Mutations in a minibinder against a ChrR-like cupin domain

The binder covered a surface made of loops on a ChrR-like cupin domain-containing protein from Pseudomonadota, including a proline-rich stretch near the end of the chain. It faced this surface with its first helix, its first strand and neighbouring segments. All structures and outcomes here came from a structure prediction model, and real binding may differ.

Target sequence: MLKASIFLSALFLAAQAASAAEVGSNVAPLSFGKDQTIVDIGKAVWGPLKVEGLPEGGEIAVLRGDLSKGDAEVLLRFPPGYVVPNHSHTSDEVYLWLSGAFTLVAHDGTRTAFNGPAYISFPGNAPPHGLECGASAPCVLYLKYSRPFDIQYFPEPPPKR

Starting binder, 63 residues: DLEEFYIAVMKEFNARGIRIKRFEEVDYDDKGRYVAIIEDTAGNYYEATHIGPDEVRVKQIKR

Modelled complex:
């Protein structure tokens, strides 16, 4: 009986995915054929972003794939004032910053502020970068990873001489 | 420059098959060259010195 309840819950979610009343929801996305993924971003399923070295309060929603295996696409949501310390990845990263003002911090400490959406491409094994969500509103961004997720942290750079 | 140093370190560690966890410290030595203390994902530590544009000297150290 408990086993049947688990199957019924999974089948129940799958059965409700085809409801005509909720066409295009991210819990029941439209399928336009084999190997297509369609997600209503407004109904994304958010969970805590838990990465060693990152502050608490970040959130992640997986759109496609598995971060541990590479070739993954996710949304991140940062609370106002959230700071991602200087870091790099072995994976290429493609960002589409969808909302919220933010600051990029370059490997040498140079800070550049942005008020609106931005496209950012970081090759893997590049010099580090930091990210700071502005204090006024949450930040929402899309990320695509090409390789399995990893992260390397960097200290503040020494003063220029 | 610092960008050259970071790229050279990451290339050298990749060539050695060593996965970096963090650059624990980055500073100048007494000759004005960049030097870094690096921890790998296995808990080993290294000192890397920038000795040419594309070249670093790496030695394992104890912490």
């Amino acid at each position: 009986m408990l086993k049947a309840s688990i199957f019924l819950s999974a089948l129940f979610l799958a059965a409700q995915a085809a409801s005509a009343a909720e066409v295009g929801s991210n819990v029941a996305p439209l399928s336009f054929g084999k190997d297509q993924t369609i997600v209503d971003i407004g109904k994304a399923v958010w969970g805590p972003l838990k990465v060693e070295g990152l502050p608490e309060g970040g959130e992640i929603a997986v759109l496609r794939g598995d971060l541990s295996k590479g070739d993954a696409e996710v949304l991140l949501r940062f609370p106002p004032g959230y700071v991602v310390p200087n870091h790099s990845h072995t994976s290429d990263e493609v960002y589409l910053w969808l909302s919220g003002a933010f600051t990029l911090v370059a490997h040498d400490g140079t800070r550049t502020a942005f008020n609106g959406p931005a496209y950012i491409s970081f090759p893997g094994n590049a010099p580090p970068h930091g990210l700071e969500c502005g204090a006024s509103a949450p930040c929402v961004l899309y990320l695509k990873y090409s390789r399995p997720f990893d992260i390397q942290y960097f200290p503040e750079p020494p003063p220029k001489r | 420059d610092l960008e050259e140093f970071y790229i050279a370190v990451m290339k050298e560690f990749n060539a050695r098959g060593i996965r970096i966890k963090r650059f624990e410290e980055v500073d100048y030595d007494d000759k004005g060259r960049y030097v870094a203390i690096i921890e790998d994902t296995a808990g080993n530590y290294y000192e890397a010195t920038h000795i040419g544009p594309d070249e670093v000297r790496v030695k394992q150290i104890k912490r």

Each trial mutated the best design so far, called the template, and was compared with it. Residues belong to the binder unless labelled as the target's.

Trial 1 combined R22K and F23L in the first strand and gave a much poorer predicted binder. Arg22 had rested against target Tyr153, while Phe23 made a backbone hydrogen bond to that residue and packed against target Phe154. The variant could not be placed reliably on the target. Either replacement may have fitted these aromatic rings less well.

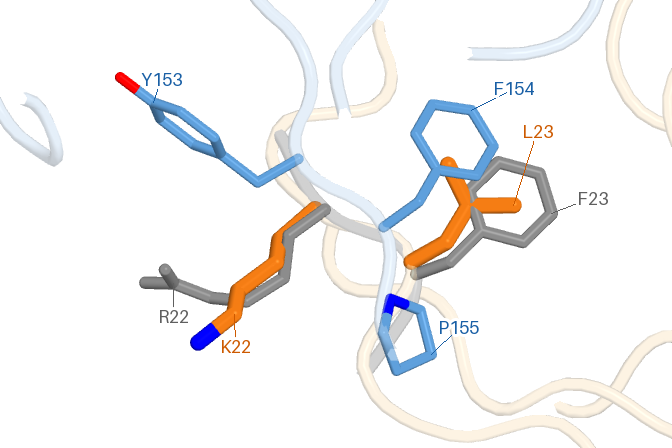
R22K and F23L overlaid on the template's pose near target Tyr153, Phe154 and Pro155, with old side chains gray, new ones orange and target residues blue. The close-ups each come from a single predicted structure, whose polar contacts are dashed; some don't hold up in repeat predictions, and the text doesn't count them.

In trial 2, V26I and Y28R were predicted to impair binding. Ile26 kept the loop's contacts with target Pro155 and Pro158. In the second strand, Arg28 lost the tyrosine's packing against target Pro158 and its hydrogen bond to the backbone of target Pro159. It also put a positive charge beside target Arg161, a plausible source of repulsion.

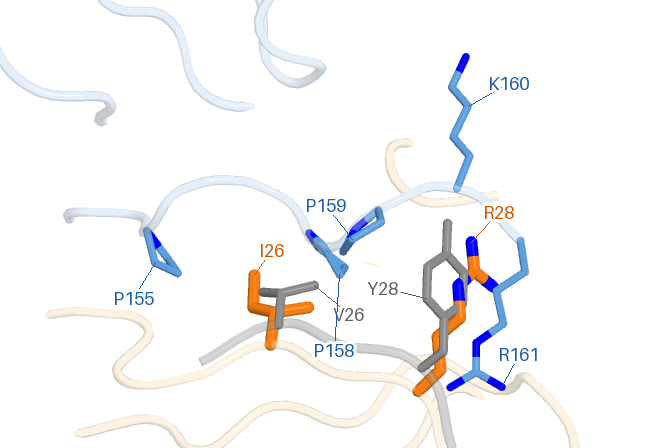
V26I and Y28R beside the target stretch from Pro155 to Arg161.

With I20L and Y34W, in trial 3, the binder was less likely to bind, by the model. Ile20, in a loop, had touched target Gln152, and Tyr34, in the third strand, target Pro158. No dependable binding position emerged, so the altered branching and the larger ring could not be judged separately.

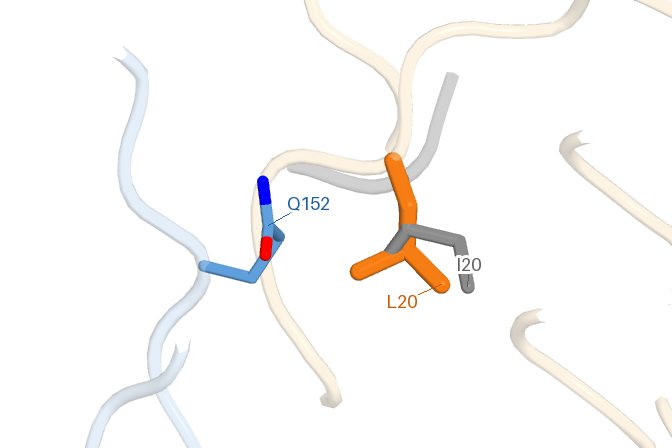
I20L near target Gln152.

Trial 4 tested K21E, which was predicted to be very harmful and left the binder's placement uncertain. Lys21 had formed a backbone hydrogen bond with target Tyr153, which glutamate could in principle also make. The likelier cause was the reversed charge, since target Glu52 lay nearby.

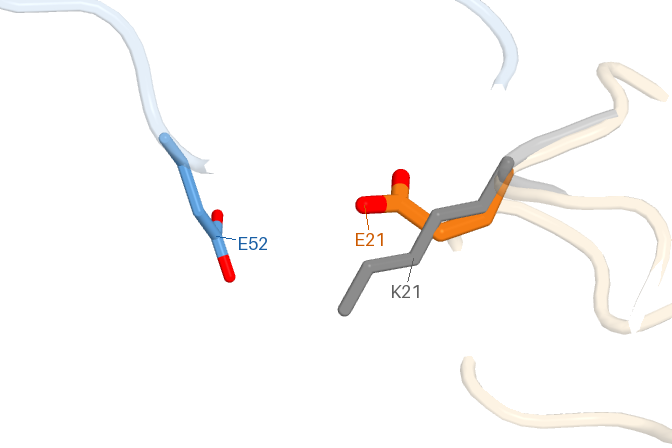
K21E overlaid on the template's pose near target Glu52.

Y28W and Y34F, in trial 5, left predicted binding about the same and were not kept. Trp28 no longer packed against target Pro158 but retained the hydrogen bond to target Pro159 and the contact with target Arg161. Phe34 met target Pro158 as tyrosine had, suggesting that the hydroxyl was dispensable.

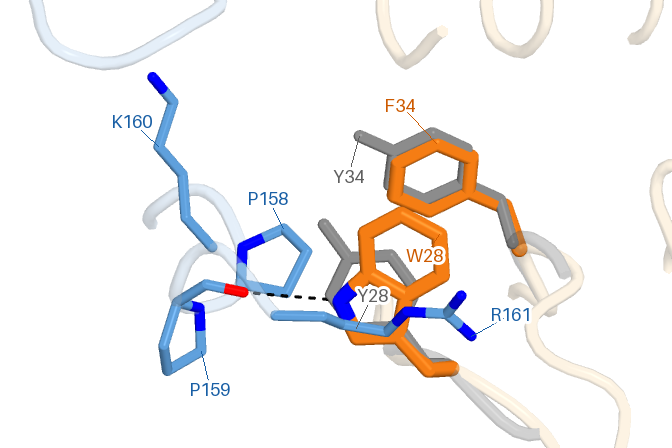
Y28W and Y34F beside target Pro158, Pro159, Lys160 and Arg161.

Trial 6 introduced L2N and E3S at the start of the first helix, and the variant was far less likely to bind, by the model. Both original residues had lain against target His107, and Glu3 also against target Pro127. The variant had no clear binding position, perhaps because short polar side chains covered these rings poorly or destabilized the helix.

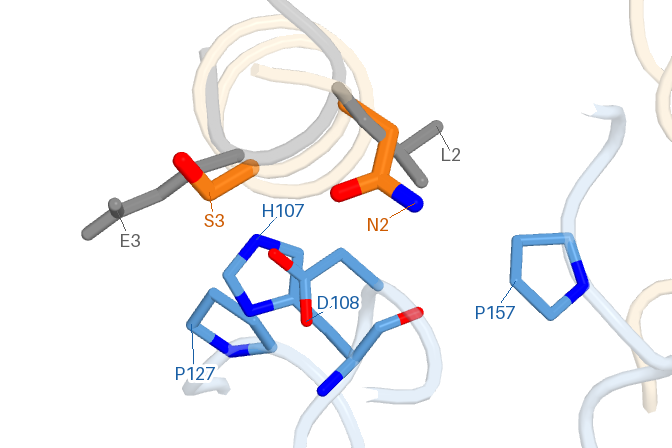
L2N and E3S overlaid on the template's pose near target His107 and Pro127.

Trial 7 paired I7V with F23M and produced a better predicted binder, which became the template. Val7, in the helix, still met target Pro127. Met23 kept the backbone bond to target Tyr153 and the packing against target Phe154, and also reached target Pro155, possibly through its flexibility. Elsewhere, Leu2 lost contact with target His107, Met10 with target Ala126, and Val26 with target Pro155. This trial alone could not assign the gain to either mutation.

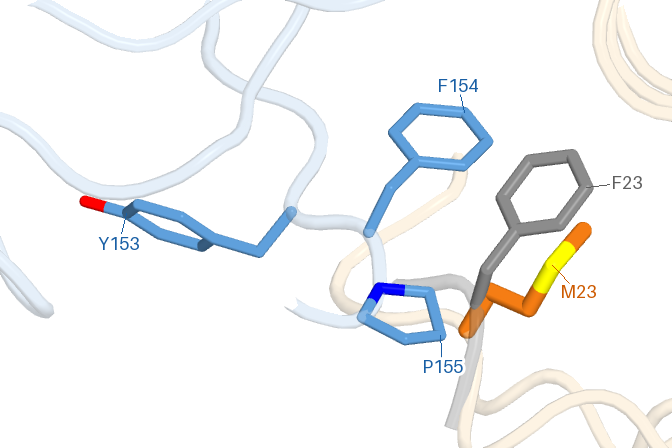
F23M beside target Tyr153, Phe154 and Pro155.

In trial 8, M23D was predicted to impair binding severely, and the model found no convincing complex. Methionine had sat against target Phe154 and Pro155. A short, charged aspartate would fill this nonpolar site poorly and be costly to bury, and it might also disturb the strand's pairing with target Tyr153.

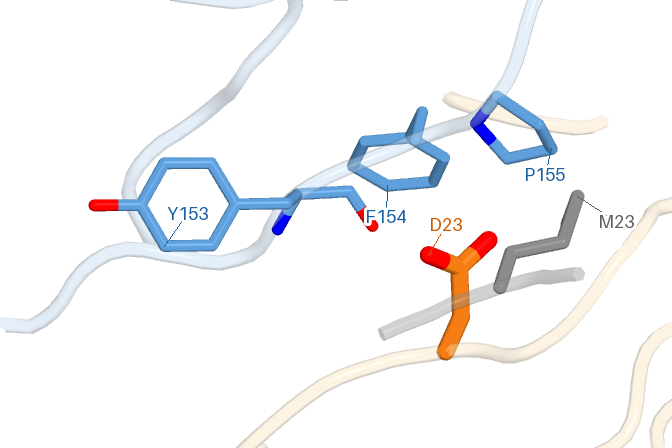
M23D near target Tyr153, Phe154 and Pro155.

The helix mutations E3K and Y6R, in trial 9, made a much poorer predicted binder whose position was unresolved. Glu3 had contacted target His107 and Pro127, and Tyr6 had nestled among target His107, Pro128 and Phe154. Two positive side chains probably suited this cluster of rings badly, although their effects were not separated.

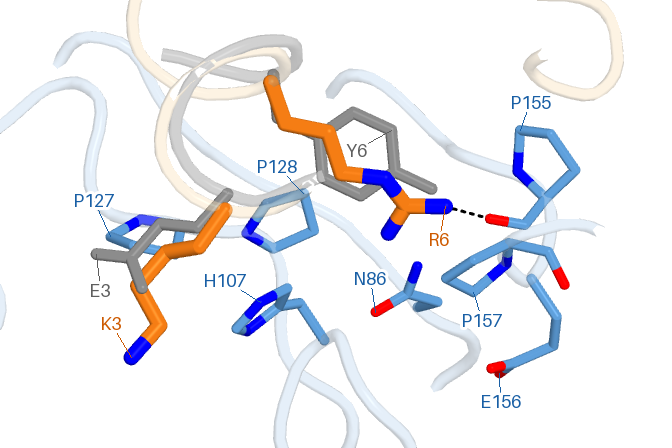
E3K and Y6R near target His107, Pro127 and Pro128.

Trial 10 combined Y6L and N14T, both in the helix, and was predicted to be very harmful. Leu6 still touched target Pro128 and Phe154 but not target His107. Thr14 gained a hydrogen bond to target Asn125, which asparagine had only grazed. Leu2 now met target Pro157 and Pro158, and Val26 met target Pro158. These additions may not have offset the loss of the aromatic ring, though threonine could also have been at fault.

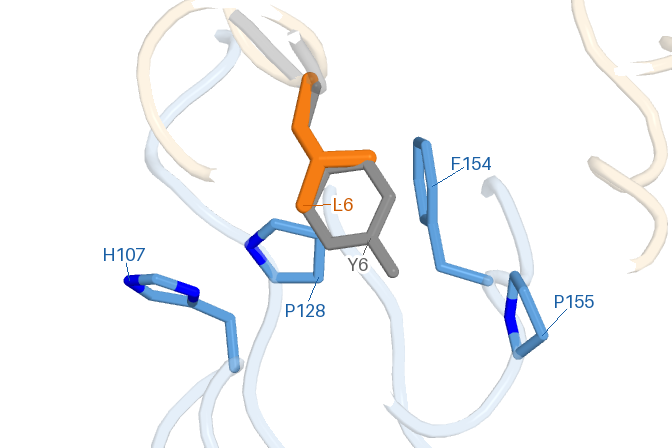
Y6L among target His107, Pro128, Phe154 and Pro155.

After N14L, in trial 11, the binder was much less likely to bind, by the model. Leucine, like asparagine, only brushed target Asn125, so the contacts did not explain the drop. A nonpolar group may have been ill suited to this polar spot.

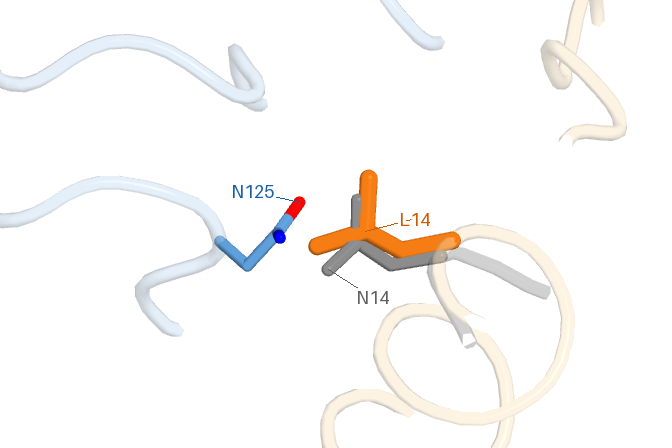
N14L near target Asn125.

Trial 12 made N14D, which was predicted to improve binding and was carried forward. In place of asparagine's marginal contact, Asp14 hydrogen-bonded to target Asn125, packed against target Thr90 and formed a salt bridge with target Arg147. Since the two side chains are nearly the same size, the negative charge was the probable source of the gain.

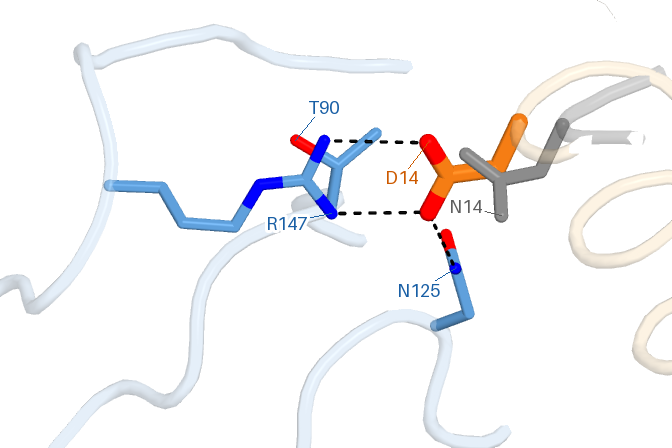
N14D with target Thr90, Asn125 and Arg147.

L2T, in trial 13, was predicted to be helpful and entered the template. Leu2 by then had no consistent target contact, and Thr2 only skimmed target His107, too little to explain the result. A small polar residue may simply have suited the start of the helix.

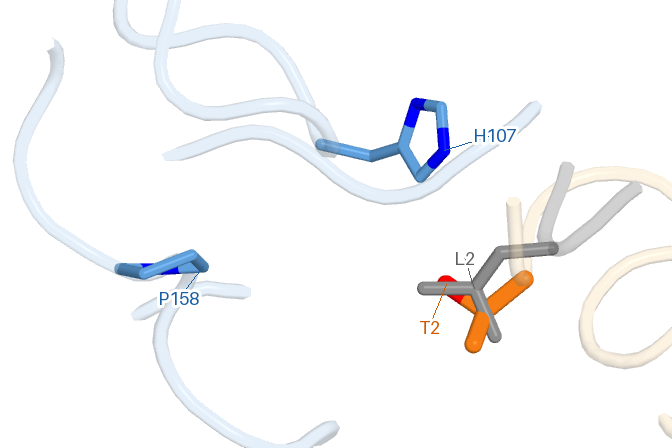
L2T near target His107 and Pro158.

In trial 14, V9T gave a far poorer predicted binder that could not be positioned with confidence. Val9 had made no lasting contact with the target. The effect was therefore probably indirect, perhaps from a hydroxyl disturbing the helix's packing within the binder.

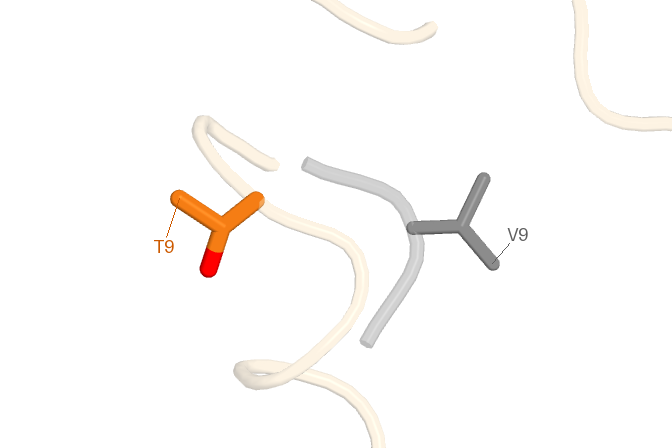
V9T overlaid on the template's pose, with no target residue close enough to be drawn.

Trial 15 combined V9T with I38V, in the third strand, and was predicted to impair binding. Neither position engaged the target consistently, before or after. Tyr6 gained a hydrogen bond to the backbone of target Pro155, and Val26 replaced Glu25 against that proline. These shifts did not explain the loss, which again may have arisen within the binder's fold.

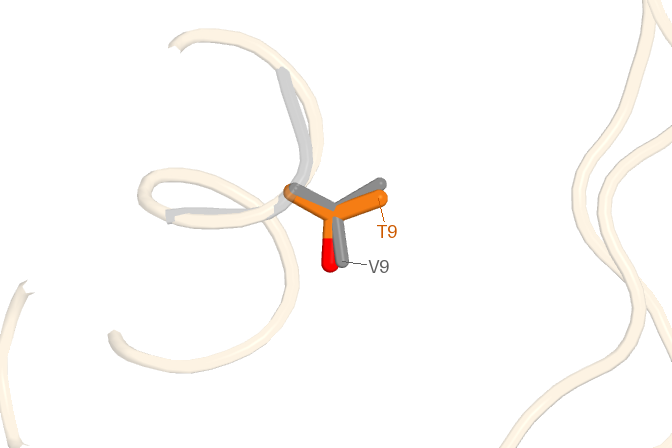
V9T, with no target residue close enough to be drawn.

With E39V, in trial 16, the design was less likely to bind, by the model. Neither glutamate nor valine at this third-strand position held a target contact. Tyr6 again bonded to the backbone of target Pro155 while Glu25 lost touch with that residue, but the cause of the decline remained unclear.

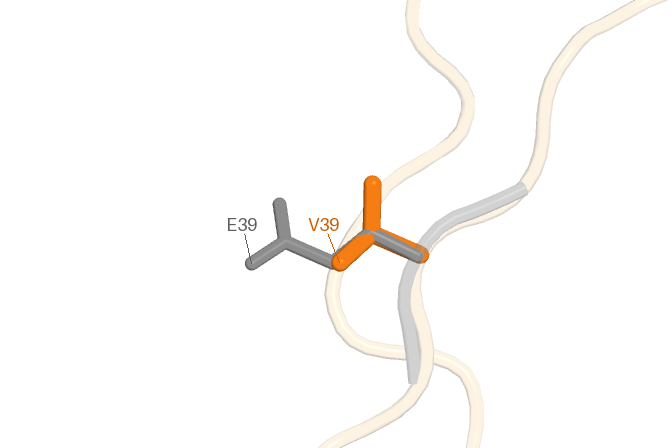
E39V, with no target residue close enough to be drawn.

Trial 17 restored isoleucine with V7I, and the result was a poorer predicted binder. Both side chains packed against target Pro127, so the smaller valine presumably fitted more comfortably. This suggested that I7V had contributed to the gain in trial 7.

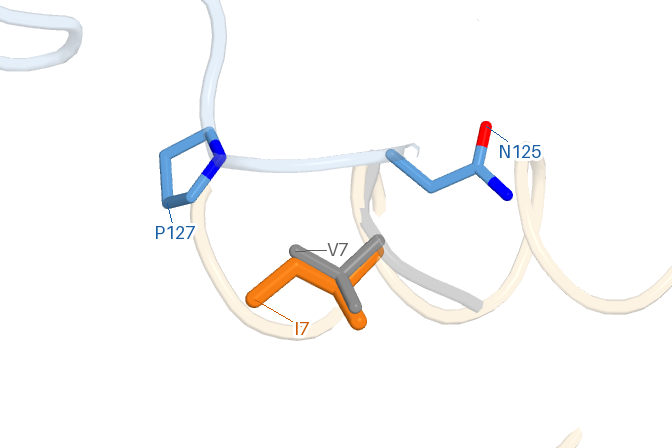
V7I near target Asn125 and Pro127.

The best design was the template from trial 13, carrying L2T, I7V, N14D and F23M. It was a far better predicted binder than the start, with a confidently modelled interface.

Final binder: DTEEFYVAVMKEFDARGIRIKRMEEVDYDDKGRYVAIIEDTAGNYYEATHIGPDEVRVKQIKR

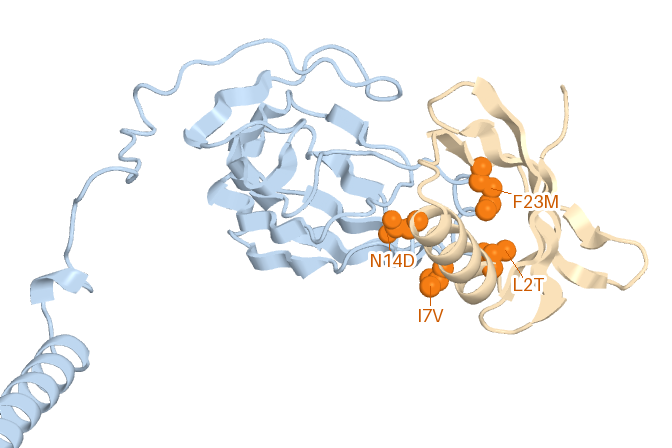
The final complex, with the target pale blue, the binder pale orange and side chains that differ from the start as orange spheres.

The predictions favored a helix that covered the target's rings with Glu3, aromatic Tyr6 and compact Val7, against target His107, Pro127, Pro128 and Phe154. Thr2 was preferred to leucine at its start. Met10, never varied, packed broadly against target Ser88, Asn125, Pro128, Gln152 and Phe154. Position 14 was best served by an acidic side chain that reached target Asn125 and Arg147. Along the first strand, the model favored backbone pairing with target Tyr153 through positions 21 and 23, a positive Lys21 that formed a salt bridge with target Glu52 in the final design, and nonpolar Met23 against target Phe154 and Pro155. Positions 28 and 34 tolerated other aromatic residues.

The predictions argued against acids at positions 21 and 23, leucine at 14, isoleucine at 7, and threonine at 9 or valine at 39, although these two lay off the interface. On the weaker evidence of paired mutations, they also disfavored removing the ring at position 6 and placing a positive charge beside target Arg161.